Minibinder variants against a YdhG-like protein

The target is a YdhG-like domain-containing protein from Rhodobacterales, possibly just one domain of it.

Target sequence: MAISGVEQDAIIERLDGIIRQAVPEVETLPKYGGTLYTLRPSEKEGQFCGIFPYKDHVQIAFSNGTALEDPKRVLSGTGKFRRHINFSDLQAIPPETLAELIVDAVQYSRSQDAKLLKRDIGPAPHNGPLGRAKNAPF

The starting design is an 86-residue minibinder: SEALEEFLEALERAAKRTYERAFRELERSGSKDYEEIKELYEDFRDENKELLKEAEDEGEDEEEDIAQRAVSALRYFIRLVRRLLQ

Here is the predicted structure of the unmutated complex.
């Protein structure tokens, strides 16, 4: 069932507010008809979540959602990396749970940045399937 | 799925045709905006590639959302091109 543009805008504004309160330094990029949230706009590894308006819902997605703790089991998705939550009702948004997921996503993104810099200093010590988590496209 | 991949590839071809026409118009008019059109097209092309990779990496339950994001990205690209041609 489609939601109105007014309903979409309200959900988008609430989600944006939650993200900016949790991560005051966050920057945004327009992408895929939505908004990407990033710590480093010039690097894909800085992107940790996005908001995408769809016909029937507004989605918040986490590019490395499989790496996040989700004790309340709010994340959906079956892929290798991406997880998301769909909202069609402003009142269904769980602000404290989302803030925790957002902080975890930022922390994960920062931990990957540190690993990347460390790899640039020295060669990999062996041939294993080692590497950092891949950026998932949103 | 193969159908989703074909759809995304068709959107990229549509974007390329739009880009090539706009680039020629701006270049003939002496406008420097032809470089901006190129950057806008490259942004869409890269976004579409990322959606193709998402289609490969994520489950089939994401396919309608991926298609909607691809269409939204193309509409945004066309809107920006139209503004530059004005």
């Amino acid at each position: 069932m489609a939601i109105s543009g007014v309903e979409q805008d309200a959900i988008i504004e609430r989600l944006d507010g939650i993200i900016r309160q949790a991560v005051p330094e966050v920057e945004t990029l327009p992408k895929y008809g939505g908004t990407l949230y990033t710590l480093r706009p010039s690097e894909k590894e800085g992107q940790f979540c996005g908001i995408f308006p769809y016909k029937d819902h507004v989605q918040i997605a986490f590019s490395n959602g499989t790496a996040l703790e989700d004790p309340k089991r709010v994340l959906s998705g079956t892929g290798k990396f991406r997880r998301h939550i769909n909202f069609s009702d402003l009142q269904a948004i769980p602000p404290e749970t989302l803030a925790e997921l957002i902080v975890d996503a930022v922390q994960y993104s920062r931990s990957q940045d540190a690993k990347l810099l460390k790899r640039d200093i020295g060669p990999a010590p062996h041939n294993g399937p080692l590497g950092r988590a891949k950026n998932a496209p949103f | 799925s193969e159908a989703l991949e074909e759809f995304l590839e068709a959107l990229e071809r549509a974007a390329k045709r739009t880009y090539e026409r706009a680039f020629r118009e701006l270049e003939r008019s002496g406008s420097k905006d032809y470089e901006e059109i190129k950057e806008l097209y490259e942004d869409f092309r890269d976004e579409n590639k990322e959606l193709l990779k998402e289609a490969e990496d994520e489950g089939e339950d994401e396919e309608e959302d991926i298609a909607q994001r691809a269409v939204s990205a193309l509409r945004y690209f066309i809107r920006l091109v139209r503004r530059l041609l004005q």

The target's site includes strand residues K31, F52 and H84, helix residue K44, and loops carrying Y32, Y54 and T78 through R82. It mixes aromatic rings with positive charges, and the binder faces it with helices 2 and 3. All structures and binding outcomes here are computer predictions, not measurements. Each variant is made from the current lead, initially the starting design, and compared with it. Replacements are always in the binder.

1. Q: Does E50D undermine what the starting design does well? A: No, it is predicted to build on it, and becomes the current lead. In helix 2, E50 forms salt bridges with target K31 and K44, hydrogen-bonds to target Y32 and rests on target P137. The shorter aspartate keeps only the K31 bridge. Binder E47 gains a hydrogen bond to the target's Y32 backbone, while several other contacts lapse. The shorter side chain may let the helix settle differently, but the contacts alone do not explain the gain.

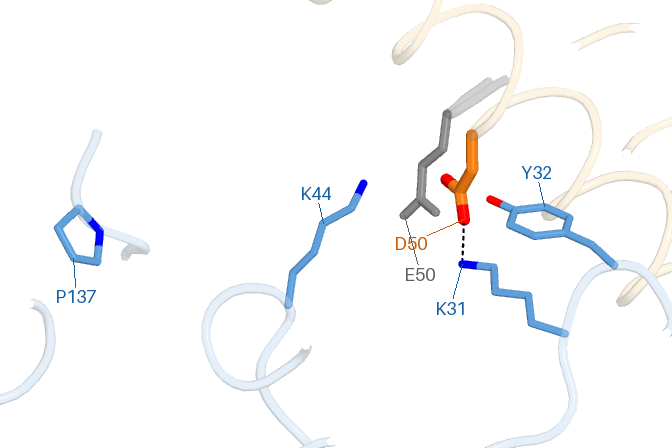
E50D beside target K31, Y32, K44 and P137, with the old side chain gray, the new one orange and target residues blue. In every panel, a dashed line is a polar contact in that particular model; only those that persist from model to model count as bonds in the text.

2. Q: Is E47Y+E58S a neutral change for binding? A: No, it is predicted to be very detrimental, and the model cannot place the binder reliably. Both glutamates sit in helix 2. E47 lies against target K31 and Y32, while E58 hydrogen-bonds to the target backbone from K80 to R82. Serine is probably too short to do the same, though either replacement could be responsible.

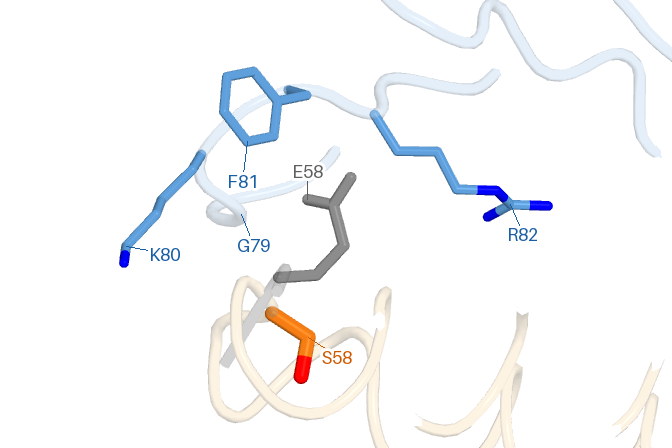
E58S with target G79, K80, F81 and R82.

3. Q: Is it correct that E47H+E54L outperforms the current lead? A: No, it is predicted to underperform badly, with no dependable bound arrangement. The pair removes the glutamate beside target K31 and Y32, and the one in helix 2 that pairs with target R82. Losing two negative charges plausibly matters on this positive surface, but their effects cannot be separated.

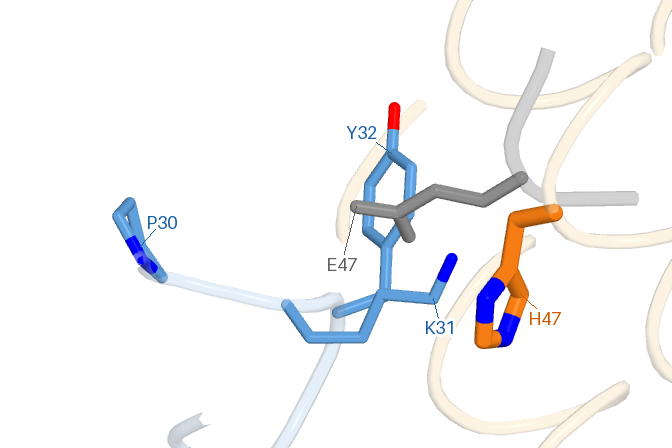
E47H with target P30, K31 and Y32.

4. Q: After L51S+R69K, how well does the binder bind? A: Probably less well, the model says. L51 in helix 2 leans on target Y32, and R69 in helix 3 lies across target Y32, F52 and Y54. The binder now docks differently, and neither new residue holds a lasting contact. Reduced coverage of the aromatic rings is a possible cause.

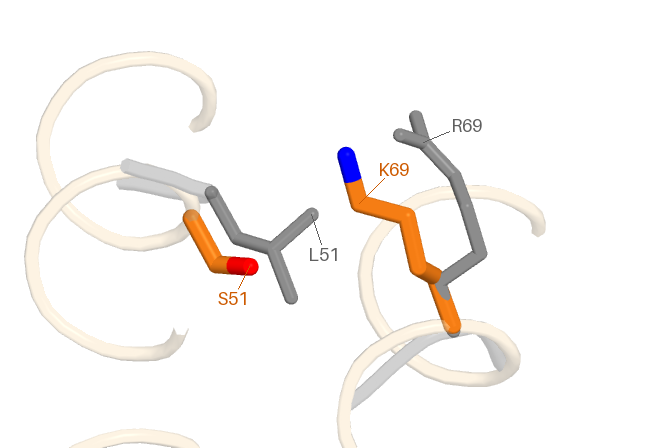
L51S+R69K on superimposed binders, with no target residue near enough to draw.

5. Q: Would E58Q+E62F bind any differently from the current lead? A: Yes, much more weakly in the prediction, which finds no trustworthy placement. E58 holds the target's K80 to R82 backbone, while E62 in helix 3 hydrogen-bonds to the target's G79 backbone and pairs with target R82. Glutamine lacks the charge and phenylalanine can make neither polar interaction, so the pair likely loosens the hold on this loop.

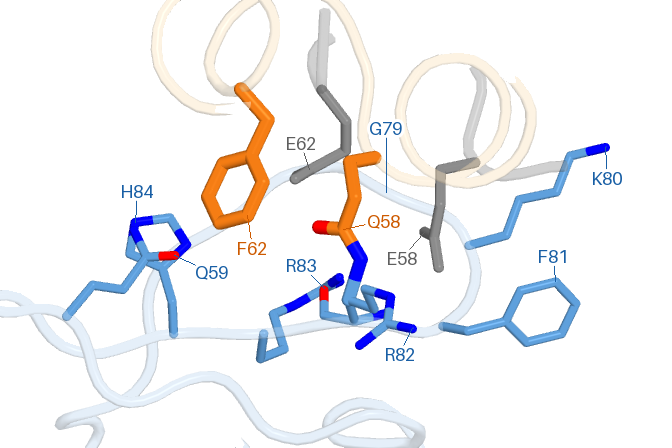
E58Q+E62F with target G79 through H84.

6. Q: Does D57E undermine the current lead's hold on the target? A: No, it is predicted to strengthen it, and the replacement is kept. D57 in helix 2 only grazes target K80 and F81. Glutamate, one carbon longer, forms a salt bridge with target K44, and binder E58 gains a backbone-to-backbone hydrogen bond with target K80. Extra reach with the same charge seems to be the advantage.

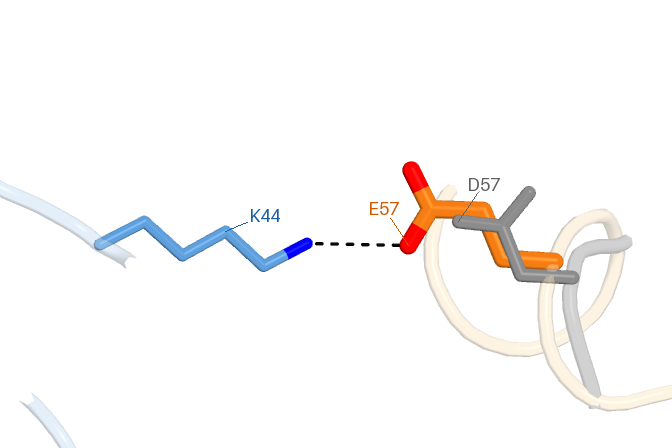
D57E with target K44.

7. Q: Is D61N+A73L neutral for binding? A: No, it is predicted to be highly detrimental. In helix 3, D61 hydrogen-bonds to target T78 and A73 sits against target Y32. The binder moves to a different placement, where neither replacement keeps a consistent contact. Leucine may crowd the tyrosine, or asparagine may serve the loop less well.

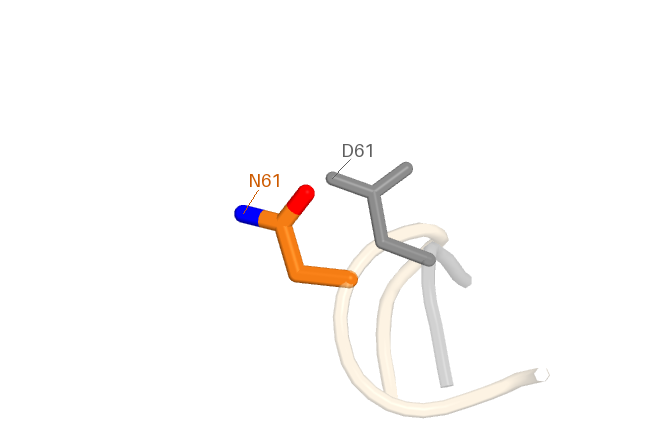
D61N on superimposed binders, with no target residue near enough to draw.

8. Q: Does Y19F+D50E outperform the current lead? A: No, it is predicted to underperform. Position 19 in helix 1 makes no regular target contact with either ring. E50 keeps the bridge to target K31 and adds a hydrogen bond to target Y32, yet the variant fares worse. This agrees with the earlier preference for aspartate, although Y19F could contribute.

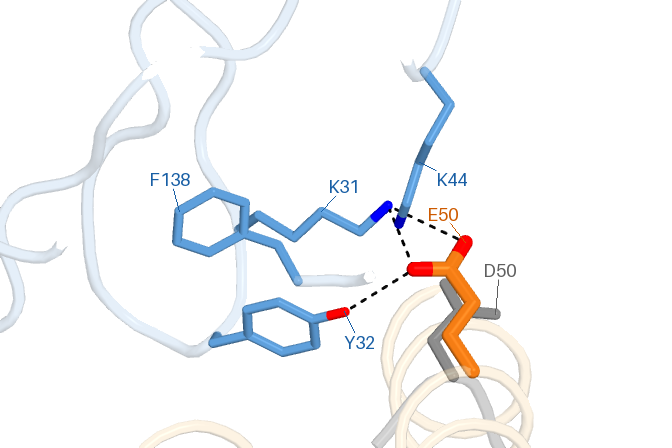
D50E with target K31, Y32, K44 and F138.

9. Q: After S72N+L85A, how well does the binder bind? A: Probably better, according to the model, and both replacements carry forward. Both are in helix 3. Like serine, N72 hydrogen-bonds to the target's Y32 backbone and touches target Y54, while position 85 has no persistent contact before or after. The amide may fit more snugly, but these unchanged contacts neither explain the gain nor show which replacement earns it.

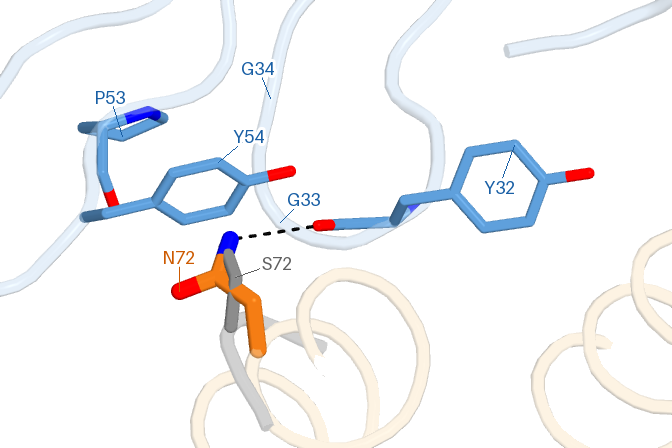
S72N with target Y32, G33, P53 and Y54.

10. Q: Would Q68D+A73S bind any differently? A: No, essentially no differently in the prediction, so the current lead stays. In helix 3, position 68 still rests on target Y54 and position 73 on target Y32, suggesting that small polar residues fit here. Binder E54 and E62 lose their salt bridges to target R82, and E58 its packing there, without apparent net cost.

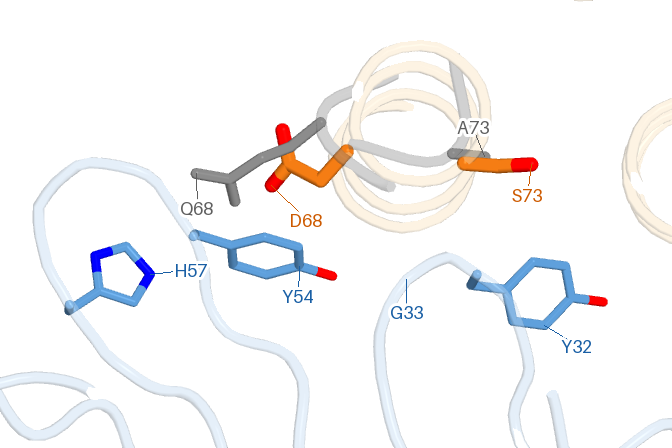
Q68D+A73S with target Y32, G33, Y54 and H57.

11. Q: Does R69L undermine what the current lead does well? A: Yes, severely in the prediction, and no reliable complex emerges. R69 spreads over target Y32, F52, Y54, R82 and F138 and hydrogen-bonds to the F138 backbone, though its charge sits near the positive R82. Leucine removes that repulsion but gives up reach and hydrogen bonding, a trade this particular sequence apparently cannot absorb.

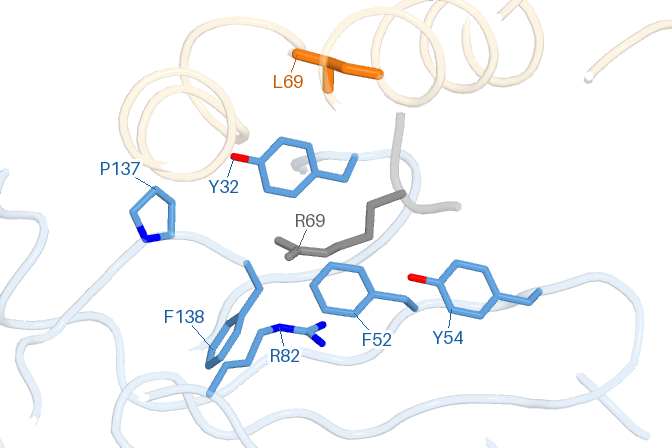
R69L, overlaid on the current lead's placement, with target Y32, F52, Y54, R82 and F138.

12. Q: Is Q68W a neutral change? A: No, it is predicted to be strongly detrimental. Tryptophan still touches target Y54, but binder R69 stops packing against target R82, and binder N72 trades its hydrogen bond to the target's Y32 backbone for one to target P53. Since glutamine and aspartate both fit, the large ring may be pushing its neighbors out of position.

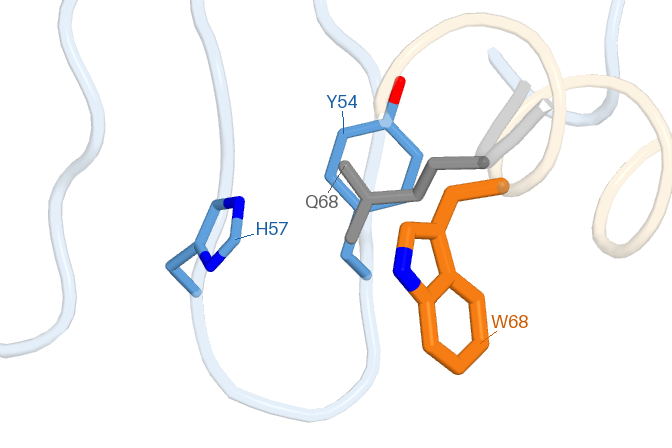
Q68W with target Y54 and H57.

13. Q: Is it correct that R69L+L80Q outperforms the current lead? A: Yes, it is predicted to, and it becomes the current lead. L69 covers target Y32, F52 and Y54 without putting a positive charge near target R82. Binder E54 loses its bridge to that arginine, and binder D61 its packing on target T78. Only L80Q separates this variant from number 11, yet binder position 80 in helix 3 has no stable target contact in either form. It may act through the binder's own fold, but the contacts do not explain the reversal.

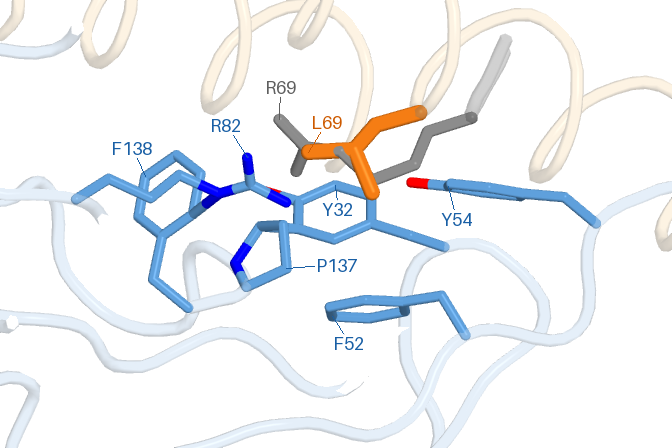
R69L with target Y32, F52, Y54, R82 and F138.

14. Q: After Q68D+A73S is applied to this lead, how well does it bind? A: Probably about as well as before, by the model's estimate, and the pair is not kept. The contacts with target Y54 and Y32 again survive. Binder E57 loses its bridge to target K44, so that bridge does not appear indispensable.

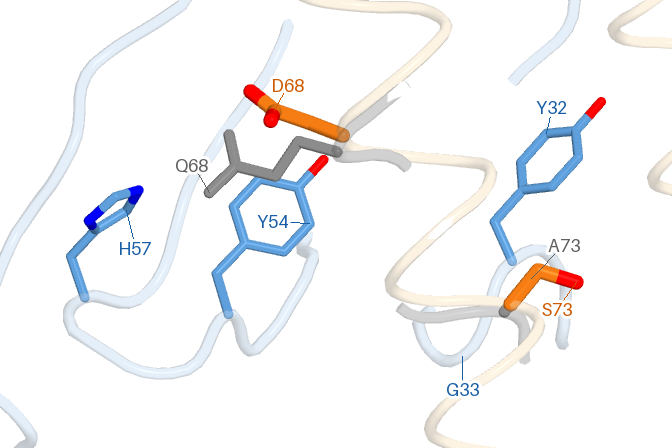
Q68D+A73S with target Y32, G33, Y54 and H57.

15. Q: Would D65L bind any differently from the current lead? A: Yes, it is expected to bind far more weakly. D65 in helix 3 forms a salt bridge with target R82, whereas leucine finds no lasting partner. The binder shifts, and its E57 parts from target K44. The aspartate's charge probably helps hold the helix in place.

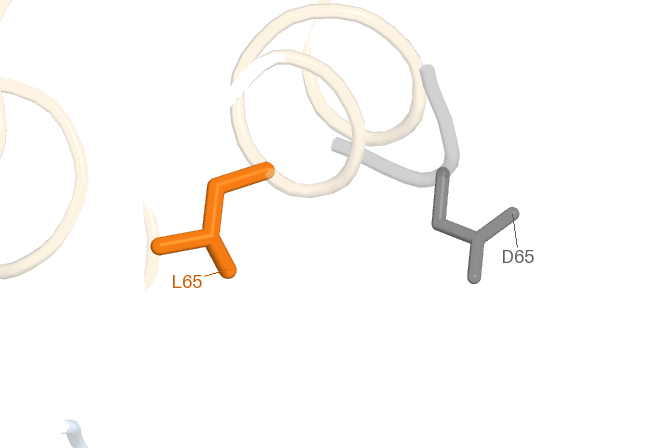
D65L on superimposed binders, with no target residue near enough to draw.

16. Q: Does D65N+A73R undermine the current lead? A: Yes, the predicted loss is large. N65 merely brushes target R82 and H84, while R73 still lies on target Y32. The binder shifts, and new contacts from its D61 to target T78 and its N72 to the target's P53 backbone do not compensate. As with D65L, the missing charge is a likely cause, though the long, positive R73 may share the blame.

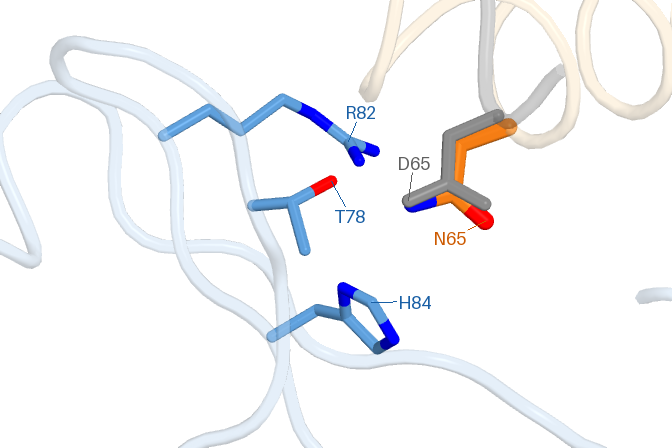
D65N with target T78, R82 and H84.

17. Q: Is E54K neutral for binding? A: No, it is predicted to be detrimental. Neither side chain holds a regular target contact, yet the binder shifts and its E57 loses target K44. Reversing a charge near a positive surface may cause repulsion even without direct contact.

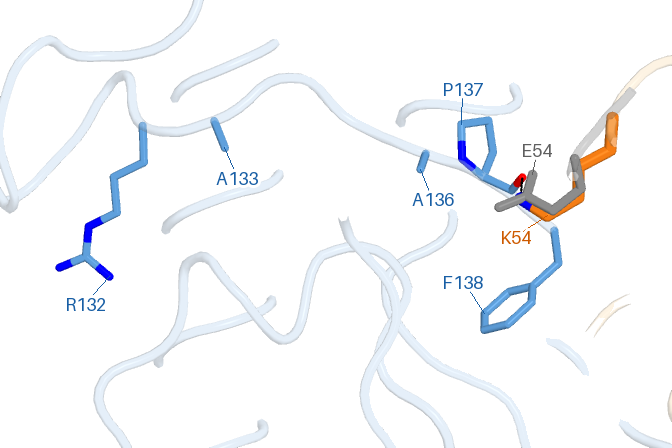
E54K with target R132, A133, P137 and F138.

18. Q: Does E54D+L69V outperform the current lead? A: No, it is predicted to fall far short. D54 picks up a salt bridge with target K44 as binder E57 loses its own. The smaller V69 touches only target Y32, giving up F52 and Y54. That lost coverage is a plausible cause, although neither replacement is tested alone.

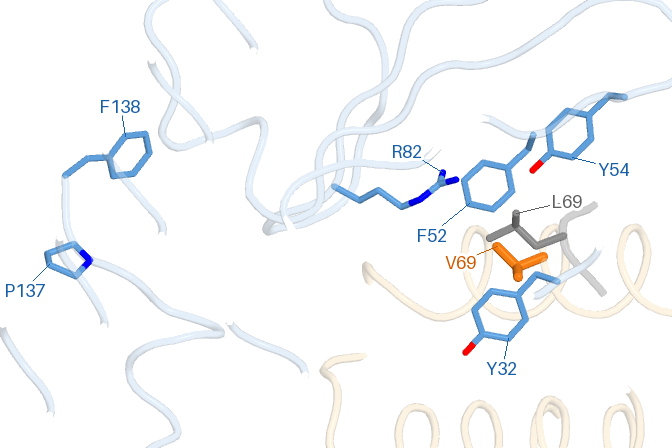
L69V with target Y32, F52, Y54 and R82.

The best design overall is variant 13, carrying E50D+D57E+R69L+S72N+L80Q+L85A. Its modelled interface is confident, and it is predicted to bind far better than the starting design.

Final sequence: SEALEEFLEALERAAKRTYERAFRELERSGSKDYEEIKELYEDFRDENKDLLKEAEEEGEDEEEDIAQLAVNALRYFIRQVRRLAQ

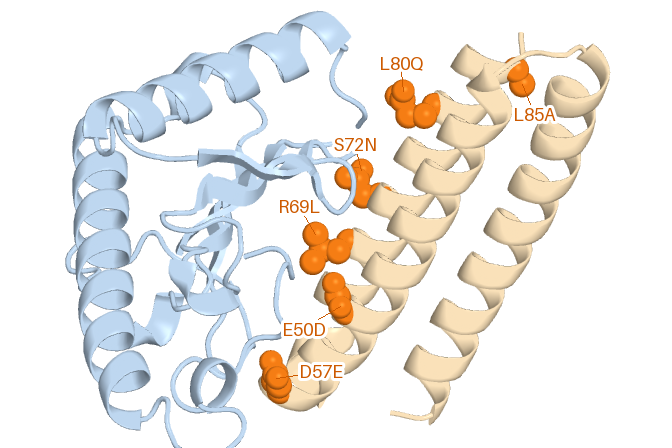
The final complex, with the target pale blue, the binder pale orange and side chains that differ from the start as orange spheres.

The predictions favor a binder that meets this target's positive residues with acidic side chains of suitable length: D50 for target K31, E57 for target K44, and E62 and D65 for target R82. Binder E58, D61 and E62 hold the target's T78 to R82 loop through hydrogen bonds, many to its backbone.

For the aromatic patch, the predictions favor leucine at binder position 69 across target Y32, F52 and Y54, but only in the company of Q80. Binder E47, L51, N72 and A73 surround target Y32, with Q68 on target Y54 and Y76 on target G33. Modest side chains suit positions 68 and 73.

They argue against removing the charge at binder position 65, reversing it at 54, or placing tryptophan at 68. Evidence from paired replacements, which is less certain, also discourages replacing E47, E58, D61 or E62, shrinking L51 or L69, and putting a bulky residue at 73.